# Designing a minibinder for monooxygenase component B

The target is monooxygenase component B, or possibly one domain of it.

Target sequence: MIDSRELRNALGHFATGVTVVTTRNAAGAPIGVTINSFASLSLDPPLILWSLAKKSHSLAAFEAAPHFAVHVLAADQRALSDRFARSSDDKFADVRASSGLGDVPLLPHCAAVFQCSVEHCYDGGDHMIVVGRVQRFATDDRPPLLFYRGRYASGDDAPQALGSLVRVVC

The site spans strands, short helices and the loops between them. An 81-residue minibinder meets it with two helices and a long connecting loop.

Starting binder: QLSRREMIWRIARLLAQAIRLIDTAREALRSKGGDGDSDSPSSDFTGSESDMSSEEYAEHLIAVAKQMLEEARALLERLRQ

Modelled complex:
Amino acid sequence: MIDSRELRNALGHFATGVTVVTTRNAAGAPIGVTINSFASLSLDPPLILWSLAKKSHSLAAFEAAPHFAVHVLAADQRALSDRFARSSDDKFADVRASSGLGDVPLLPHCAAVFQCSVEHCYDGGDHMIVVGRVQRFATDDRPPLLFYRGRYASGDDAPQALGSLVRVVC
Amino acid sequence: QLSRREMIWRIARLLAQAIRLIDTAREALRSKGGDGDSDSPSSDFTGSESDMSSEEYAEHLIAVAKQMLEEARALLERLRQ
Repeated sequence: MIDSRELRNALGHFATGVTVVTTRNAAGAPIGVTINSFASLSLDPPLILWSLAKKSHSLAAFEAAPHFAVHVLAADQRALSDRFARSSDDKFADVRASSGLGDVPLLPHCAAVFQCSVEHCYDGGDHMIVVGRVQRFATDDRPPLLFYRGRYASGDDAPQALGSLVRVVC
Repeated sequence: QLSRREMIWRIARLLAQAIRLIDTAREALRSKGGDGDSDSPSSDFTGSESDMSSEEYAEHLIAVAKQMLEEARALLERLRQ
């Protein structure tokens, strides 16, 4: 029997970025959750994946929603990460979100945003695996928020030549 | 604006997923004491906000499965019209 705490600690040796994934529930309320299981999957077709714990209060919304947005957080967005990591009815109360694909809430100032339609959902034991087809994306050249062994870290290095940056804004 | 083929595919996916959630709820109710992750704060961001009892977790999963079945039934009605 593998010990879950030991496995979780071992898995934490793989440093990740930090994301917030957003959607709307059936009543039109904005939904968001902090996720560090985001990964690329395919370039053609353009696919990404992430997973959500079945214990999440957001499970119903993400199971039902046809669209979602993945926000790759920048190093200075730890507070946003903490906000969406907690169970709360008012996660969006002080957040200025705009609307994206399928009216999905978009969070400002992130290092990258991927707006997706749901392609597949798979069972992953105590998680649901969500595969998204990327319909729109945008980037901003900002150092990423990192997560390693249960702690935040940052990639603060900016490109040396900081002329105009090409950005795709959807 | 799903095509007929897409509606059939979505119905099948919703049914399969609802079954998996119901099975997970059954397993949660068969487990007693200590099944909660009370001694391990989450060290990753998997979306788990839960301090649910086994019964609360099962009720939560059943509610999501019910929602999925209702959507599947609505799609089936659209196919018949």

Every structure and effect on binding described here comes from computation, not experiment. Each variant is built on the running best and compared with it. Residues belong to the binder unless identified as the target's.

## 1. Positions 43 and 46

What do the loop edits S43->G and T46->F do?

Predicted binding is improved, and both are kept. T46 lay against target H127 and made a backbone hydrogen bond with target A53. F46 instead settles among target V18, T34, I35, N36, F147 and Y152, partly displacing F45. This largely hydrophobic pocket plausibly suits an aromatic ring, while position 43 stays peripheral.

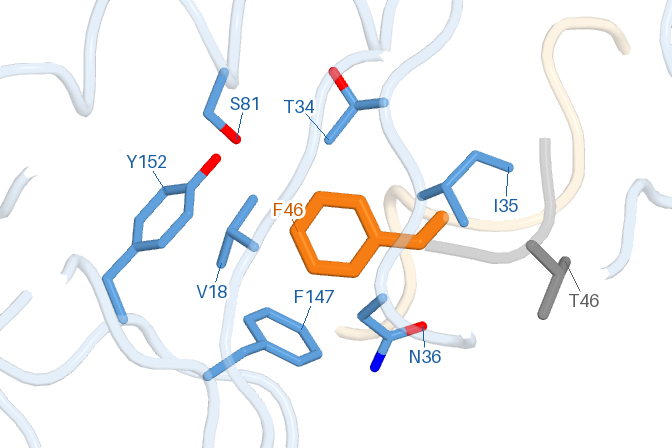
T46->F near target V18, F147 and Y152, with the old side chain gray, the new one orange and target residues blue. In every panel, a dashed line is a polar contact in that particular model; the text follows the consensus of the predictions, so the two can differ.

## 2. Positions 13, 39, 46 and 61

How does a variant with R13->H, D39->K, F46->S and L61->Y fare?

It is far less likely to bind, by the model, and is dropped. No reliable pose emerges. The other three positions had only glancing contacts, so the likeliest cause is that serine cannot fill the pocket F46 occupied.

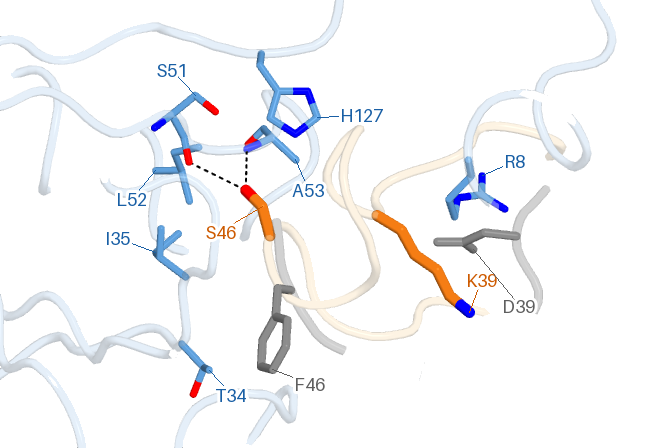
F46->S and D39->K near target R8, T34 and I35.

## 3. Positions 41, 49 and 71

What follows from P41->L, E49->Y and E71->L?

Predicted binding is reduced, so the running best stands. Y49 gives up E49's salt bridge to target K91 and hydrogen bond to target S56. L71 replaces an acid near target E63 and packs against target A64, while L41 makes only light contact. The binder also shifts, losing helix 1 contacts with target K54 and D123, which makes blame hard to assign.

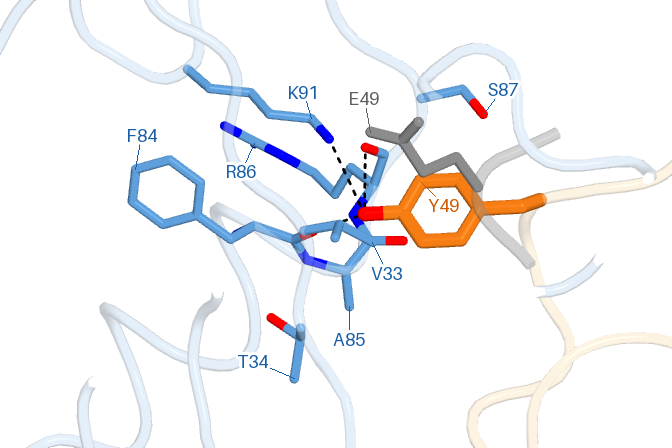
E49->Y near target A85, S87 and K91.

## 4. Positions 17, 36, 42 and 49

What happens with Q17->R, G36->R, S42->H and E49->Y?

Together they are predicted to strengthen binding, and all four carry forward. In helix 1, R17 still rests on target C121 and Y122 but lacks glutamine's hydrogen bond. Y49 again forfeits the salt bridge, this time packing against target A53. R36 and H42 only graze the surface. These contacts do not explain the gain, but Y49 is evidently tolerable.

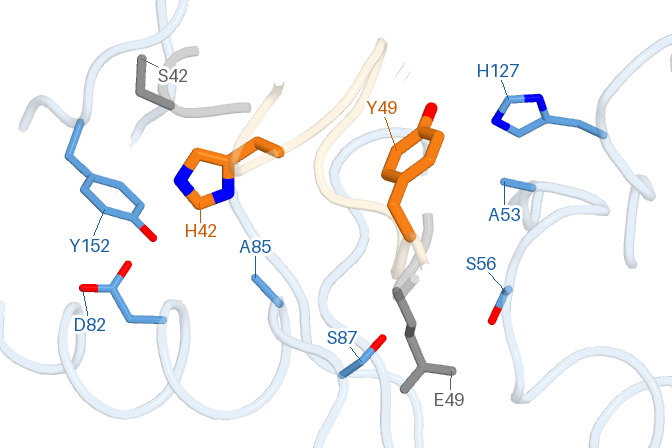
E49->Y and S42->H near target A53, D82 and S87.

## 5. Positions 17, 36, 45 and 68

Where do R17->G, R36->Y, F45->A and M68->F lead?

Predicted binding is sharply reduced, with no dependable pose, and the edits are discarded. Glycine removes the side chain lying on target C121 and Y122 and may loosen helix 1. Alanine removes the ring against target N36, and F68 puts a rigid ring where methionine met target E63. Any of these could contribute.

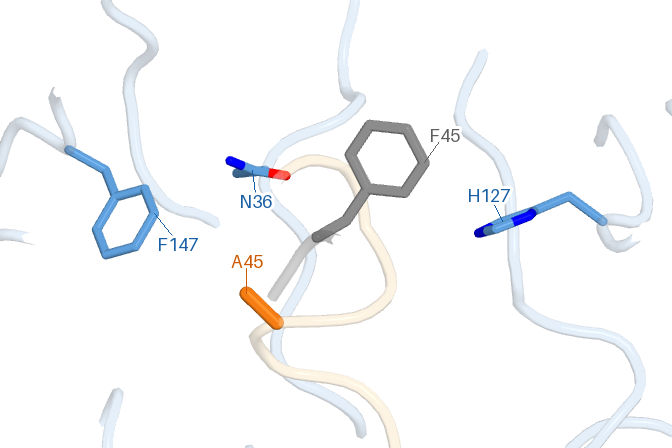
F45->A near target N36, H127 and F147.

## 6. Positions 35, 38, 48 and 71

What is the effect of D35->S, S38->Q, S48->D and E71->L?

This variant is more likely to bind, by the model, and becomes the running best. Where S48 only skimmed the target, D48 forms a salt bridge with target K91 and hydrogen bonds with target S56, H57, S58 and S87. A carboxylate seems well matched to this cluster of donors. L71 removes a possible repulsion from target E63, while positions 35 and 38 make no lasting contact. The binder shifts, bringing R10 and L14 onto target A64.

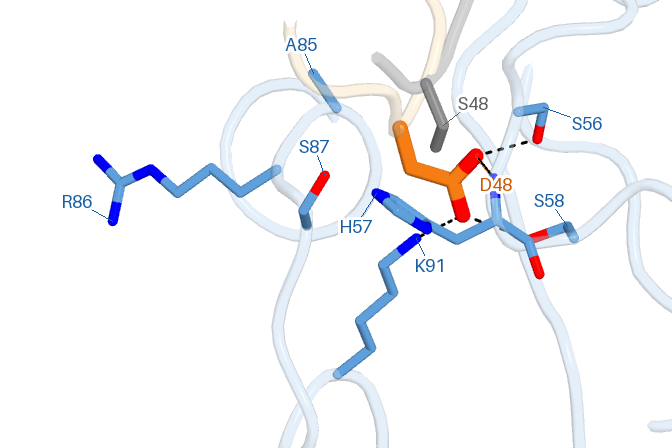
S48->D near target S56, H57, S58 and K91.

## 7. Positions 17, 44, 49 and 71

How do R17->Y, D44->N, Y49->A and L71->R affect binding?

They are predicted to weaken it and are not kept. Y17 lies along target C121, Y122 and D123 but loses R17's salt bridge to target E63. A49 loses contact with target A53, and R10 and L14 leave target A64. R71 now pairs with target E63 and N44 hydrogen bonds to target N36, apparently without compensating.

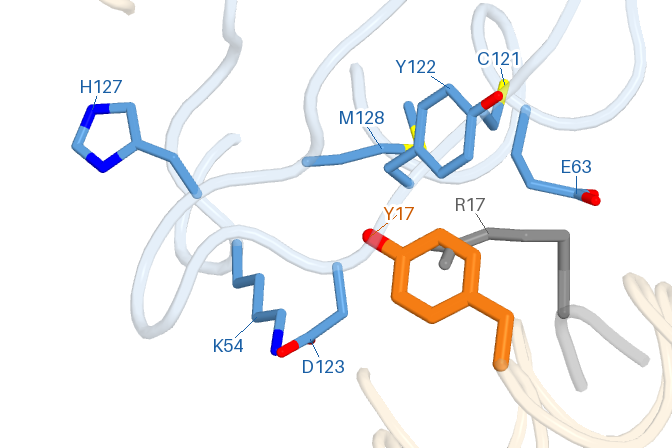
R17->Y near target E63, Y122 and M128.

## 8. Positions 45, 48, 49 and 68

What comes of F45->A, D48->E, Y49->K and M68->I?

Predicted binding is reduced, leaving the running best in place. E48 keeps the salt bridge to target K91 but loses main-chain hydrogen bonds to target H57 and S87, perhaps because it is longer. K49 gives up tyrosine's packing against target A53 and K55. Position 45 makes little contact either way, and I68 still meets target E63.

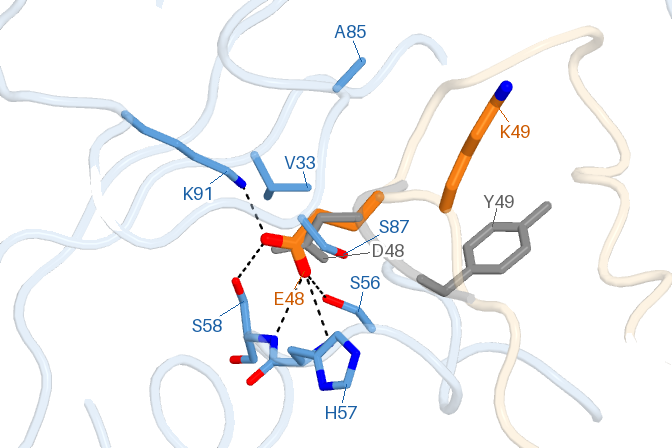
D48->E and Y49->K near target H57, S87 and K91.

## 9. Positions 14, 17, 44 and 50

What results from L14->F, R17->Y, D44->R and S50->V?

The variant is much less likely to bind, by the model, and is set aside. Y17 offers target E63 a hydrogen bond in place of a salt bridge, V50 cannot make serine's hydrogen bond to target H57, and R44 finds no partner. The binder moves, with F14 meeting target E63 rather than A64, and R20 facing the like-charged target K54.

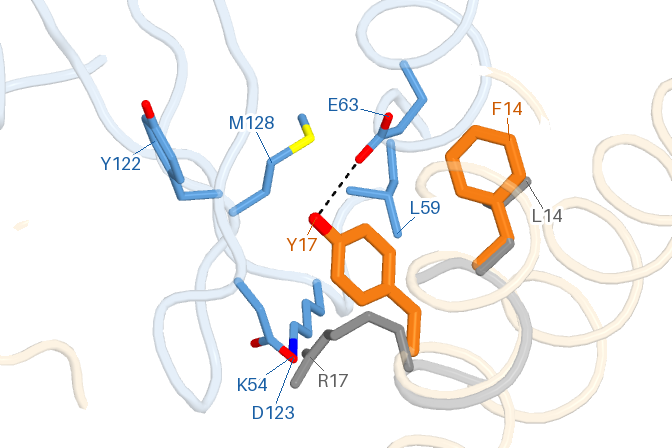
R17->Y and L14->F near target K54, E63 and M128, with the old binder laid onto the new pose.

## 10. Positions 17, 48, 57 and 61

What do R17->Y, D48->L, Y57->W and L61->H produce?

Predicted binding is greatly reduced, and none is retained. The pose is too uncertain to read, but leucine cannot reproduce D48's polar network, and the salt bridges to target K91 and E63 both become impossible. W57 also enlarges the ring that lay against target K54 and K55.

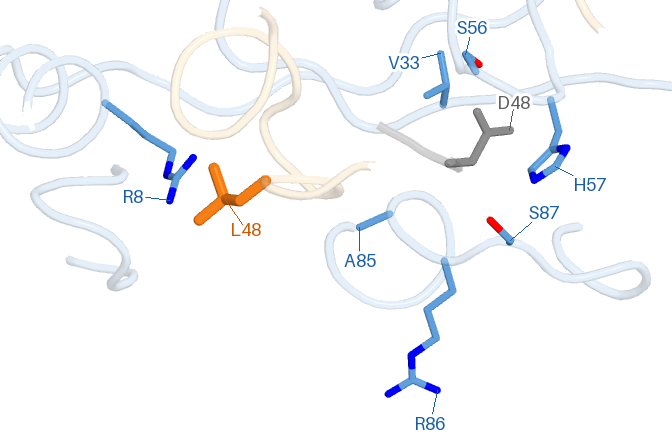
D48->L near target S56, H57 and S87, with the variant laid onto the earlier design's pose.

## 11. Positions 14, 17, 44 and 52

How does the binder respond to L14->Y, R17->L, D44->Y and M52->Y?

These edits are predicted to weaken binding severely and are dropped. No credible pose remains. L17 has no charge to pair with target E63, and the tyrosines may crowd positions that sat beside target A64, R8 and K55.

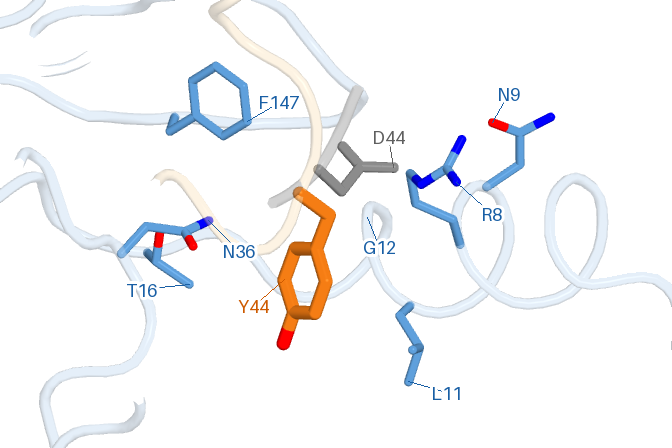
D44->Y near target R8, L11 and N36.

## 12. Positions 17, 44, 50 and 61

What about R17->E, D44->E, S50->T and L61->T?

Again predicted binding is heavily reduced, with no trustworthy pose, so the running best holds. E17 would place a negative charge beside target E63, a plausible cause. The other edits are milder, though T50 could disturb the hydrogen bond to target H57.

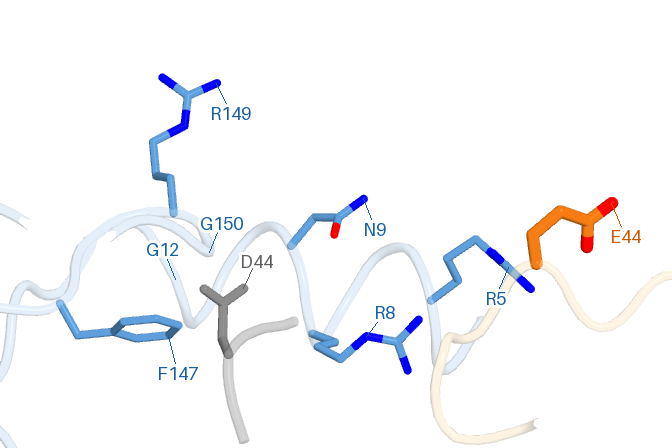
D44->E near target R5, R8 and R149, with the variant laid onto the earlier design's pose.

## 13. Positions 20, 34 and 41

What changes with R20->Q, G34->D and P41->L?

Predicted binding is improved, and this becomes the running best. Q20 packs against target D123, where R20 had no stable partner. L41 brushes target R8, L11 and H127, while D34 stays free. L21 also reaches target E63, and D48 adds a backbone hydrogen bond with target A85. The gain may be the sum of small adjustments.

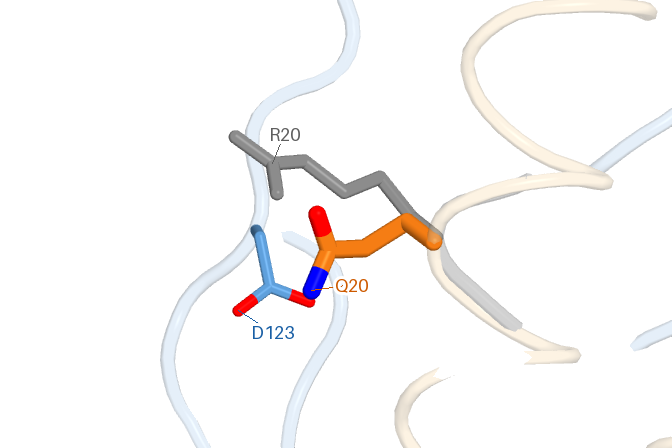
R20->Q near target D123.

## 14. Positions 17, 42, 45 and 48

How do R17->Y, H42->Y, F45->M and D48->Y turn out?

Binding becomes far less likely, by the model, and the variant is rejected. Y48 rests on target R86 and S87 without aspartate's hydrogen bonds or salt bridge. Y17 loses the pairing with target E63, M45 leaves target F147, and Y42 makes no lasting contact. The binder shifts, and although R10 and R13 now pair with target E63, they seemingly cannot offset the losses.

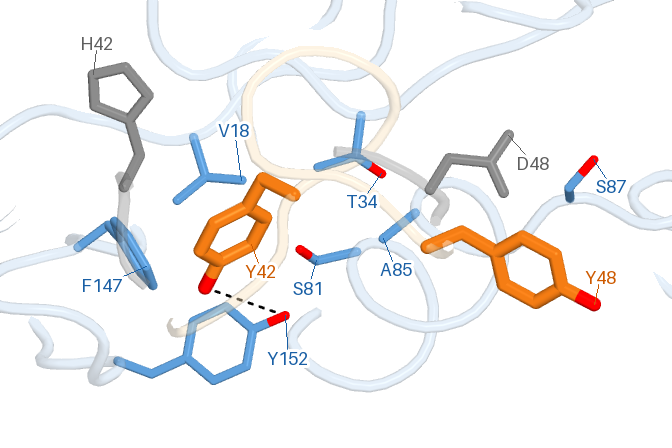
D48->Y and H42->Y near target A85, S87 and F147, with the old binder laid onto the new pose.

## 15. Positions 14, 43 and 52

What difference do L14->F, G43->T and M52->I make?

Predicted binding is essentially unchanged, and the edits are not adopted. F14 sits more fully on target A64, and T43 stays peripheral. I52 loses methionine's contact with target K55, and L21 leaves target L59 and E63. Gains and losses appear to cancel.

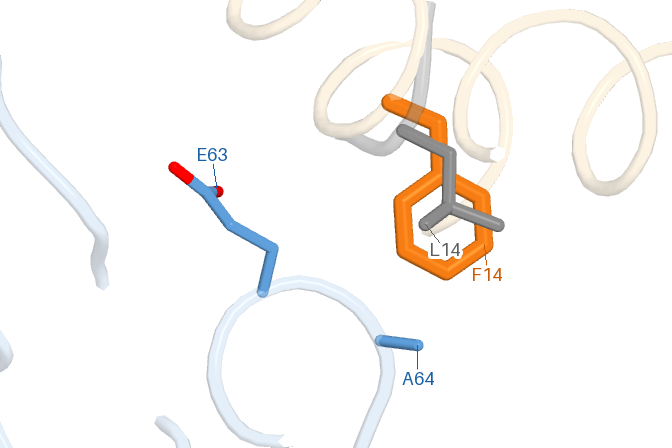
L14->F near target E63 and A64.

## The final design

Variant 13 is the best overall, combining the edits of variants 1, 4, 6 and 13. Its predicted binding is greatly improved over the start, and its interface is modelled with confidence.

Final binder: QLSRREMIWRIARLLARAIQLIDTAREALRSKGDSRDQDSLHGDFFGDYSDMSSEEYAEHLIAVAKQMLELARALLERLRQ

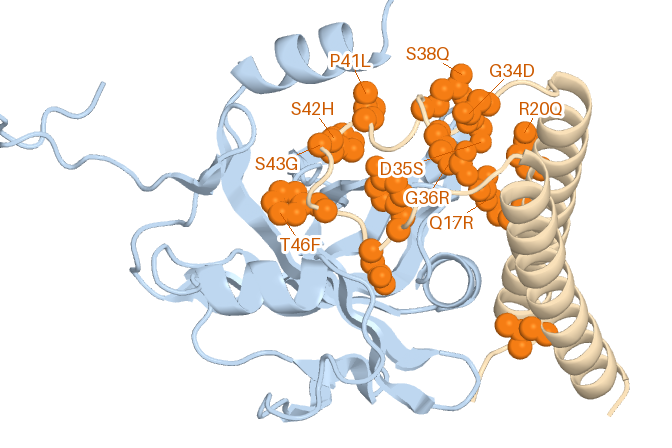
The final complex, with the target pale blue, the binder pale orange and side chains that differ from the start as orange spheres.

## What this target wants

Because edits always came in groups, each preference is an inference. In the loop, the predictions favor an aromatic ring at 46 for the pocket lined by target F147 and Y152, with F45 alongside. They favor aspartate at 48, reaching target K91 and nearby hydrogen-bond donors, and a small polar residue at 50 for target H57.

On the helices, they favor arginine at 17 beside target E63, with R10, R13 and Q20 making further contacts. L21, Y57, V64, M68 and L71 supply packing along the target stretch from K54 to A64.

The predictions argue against shrinking F45 or F46, replacing D48 with a longer or hydrophobic side chain, and removing or reversing the charge at 17.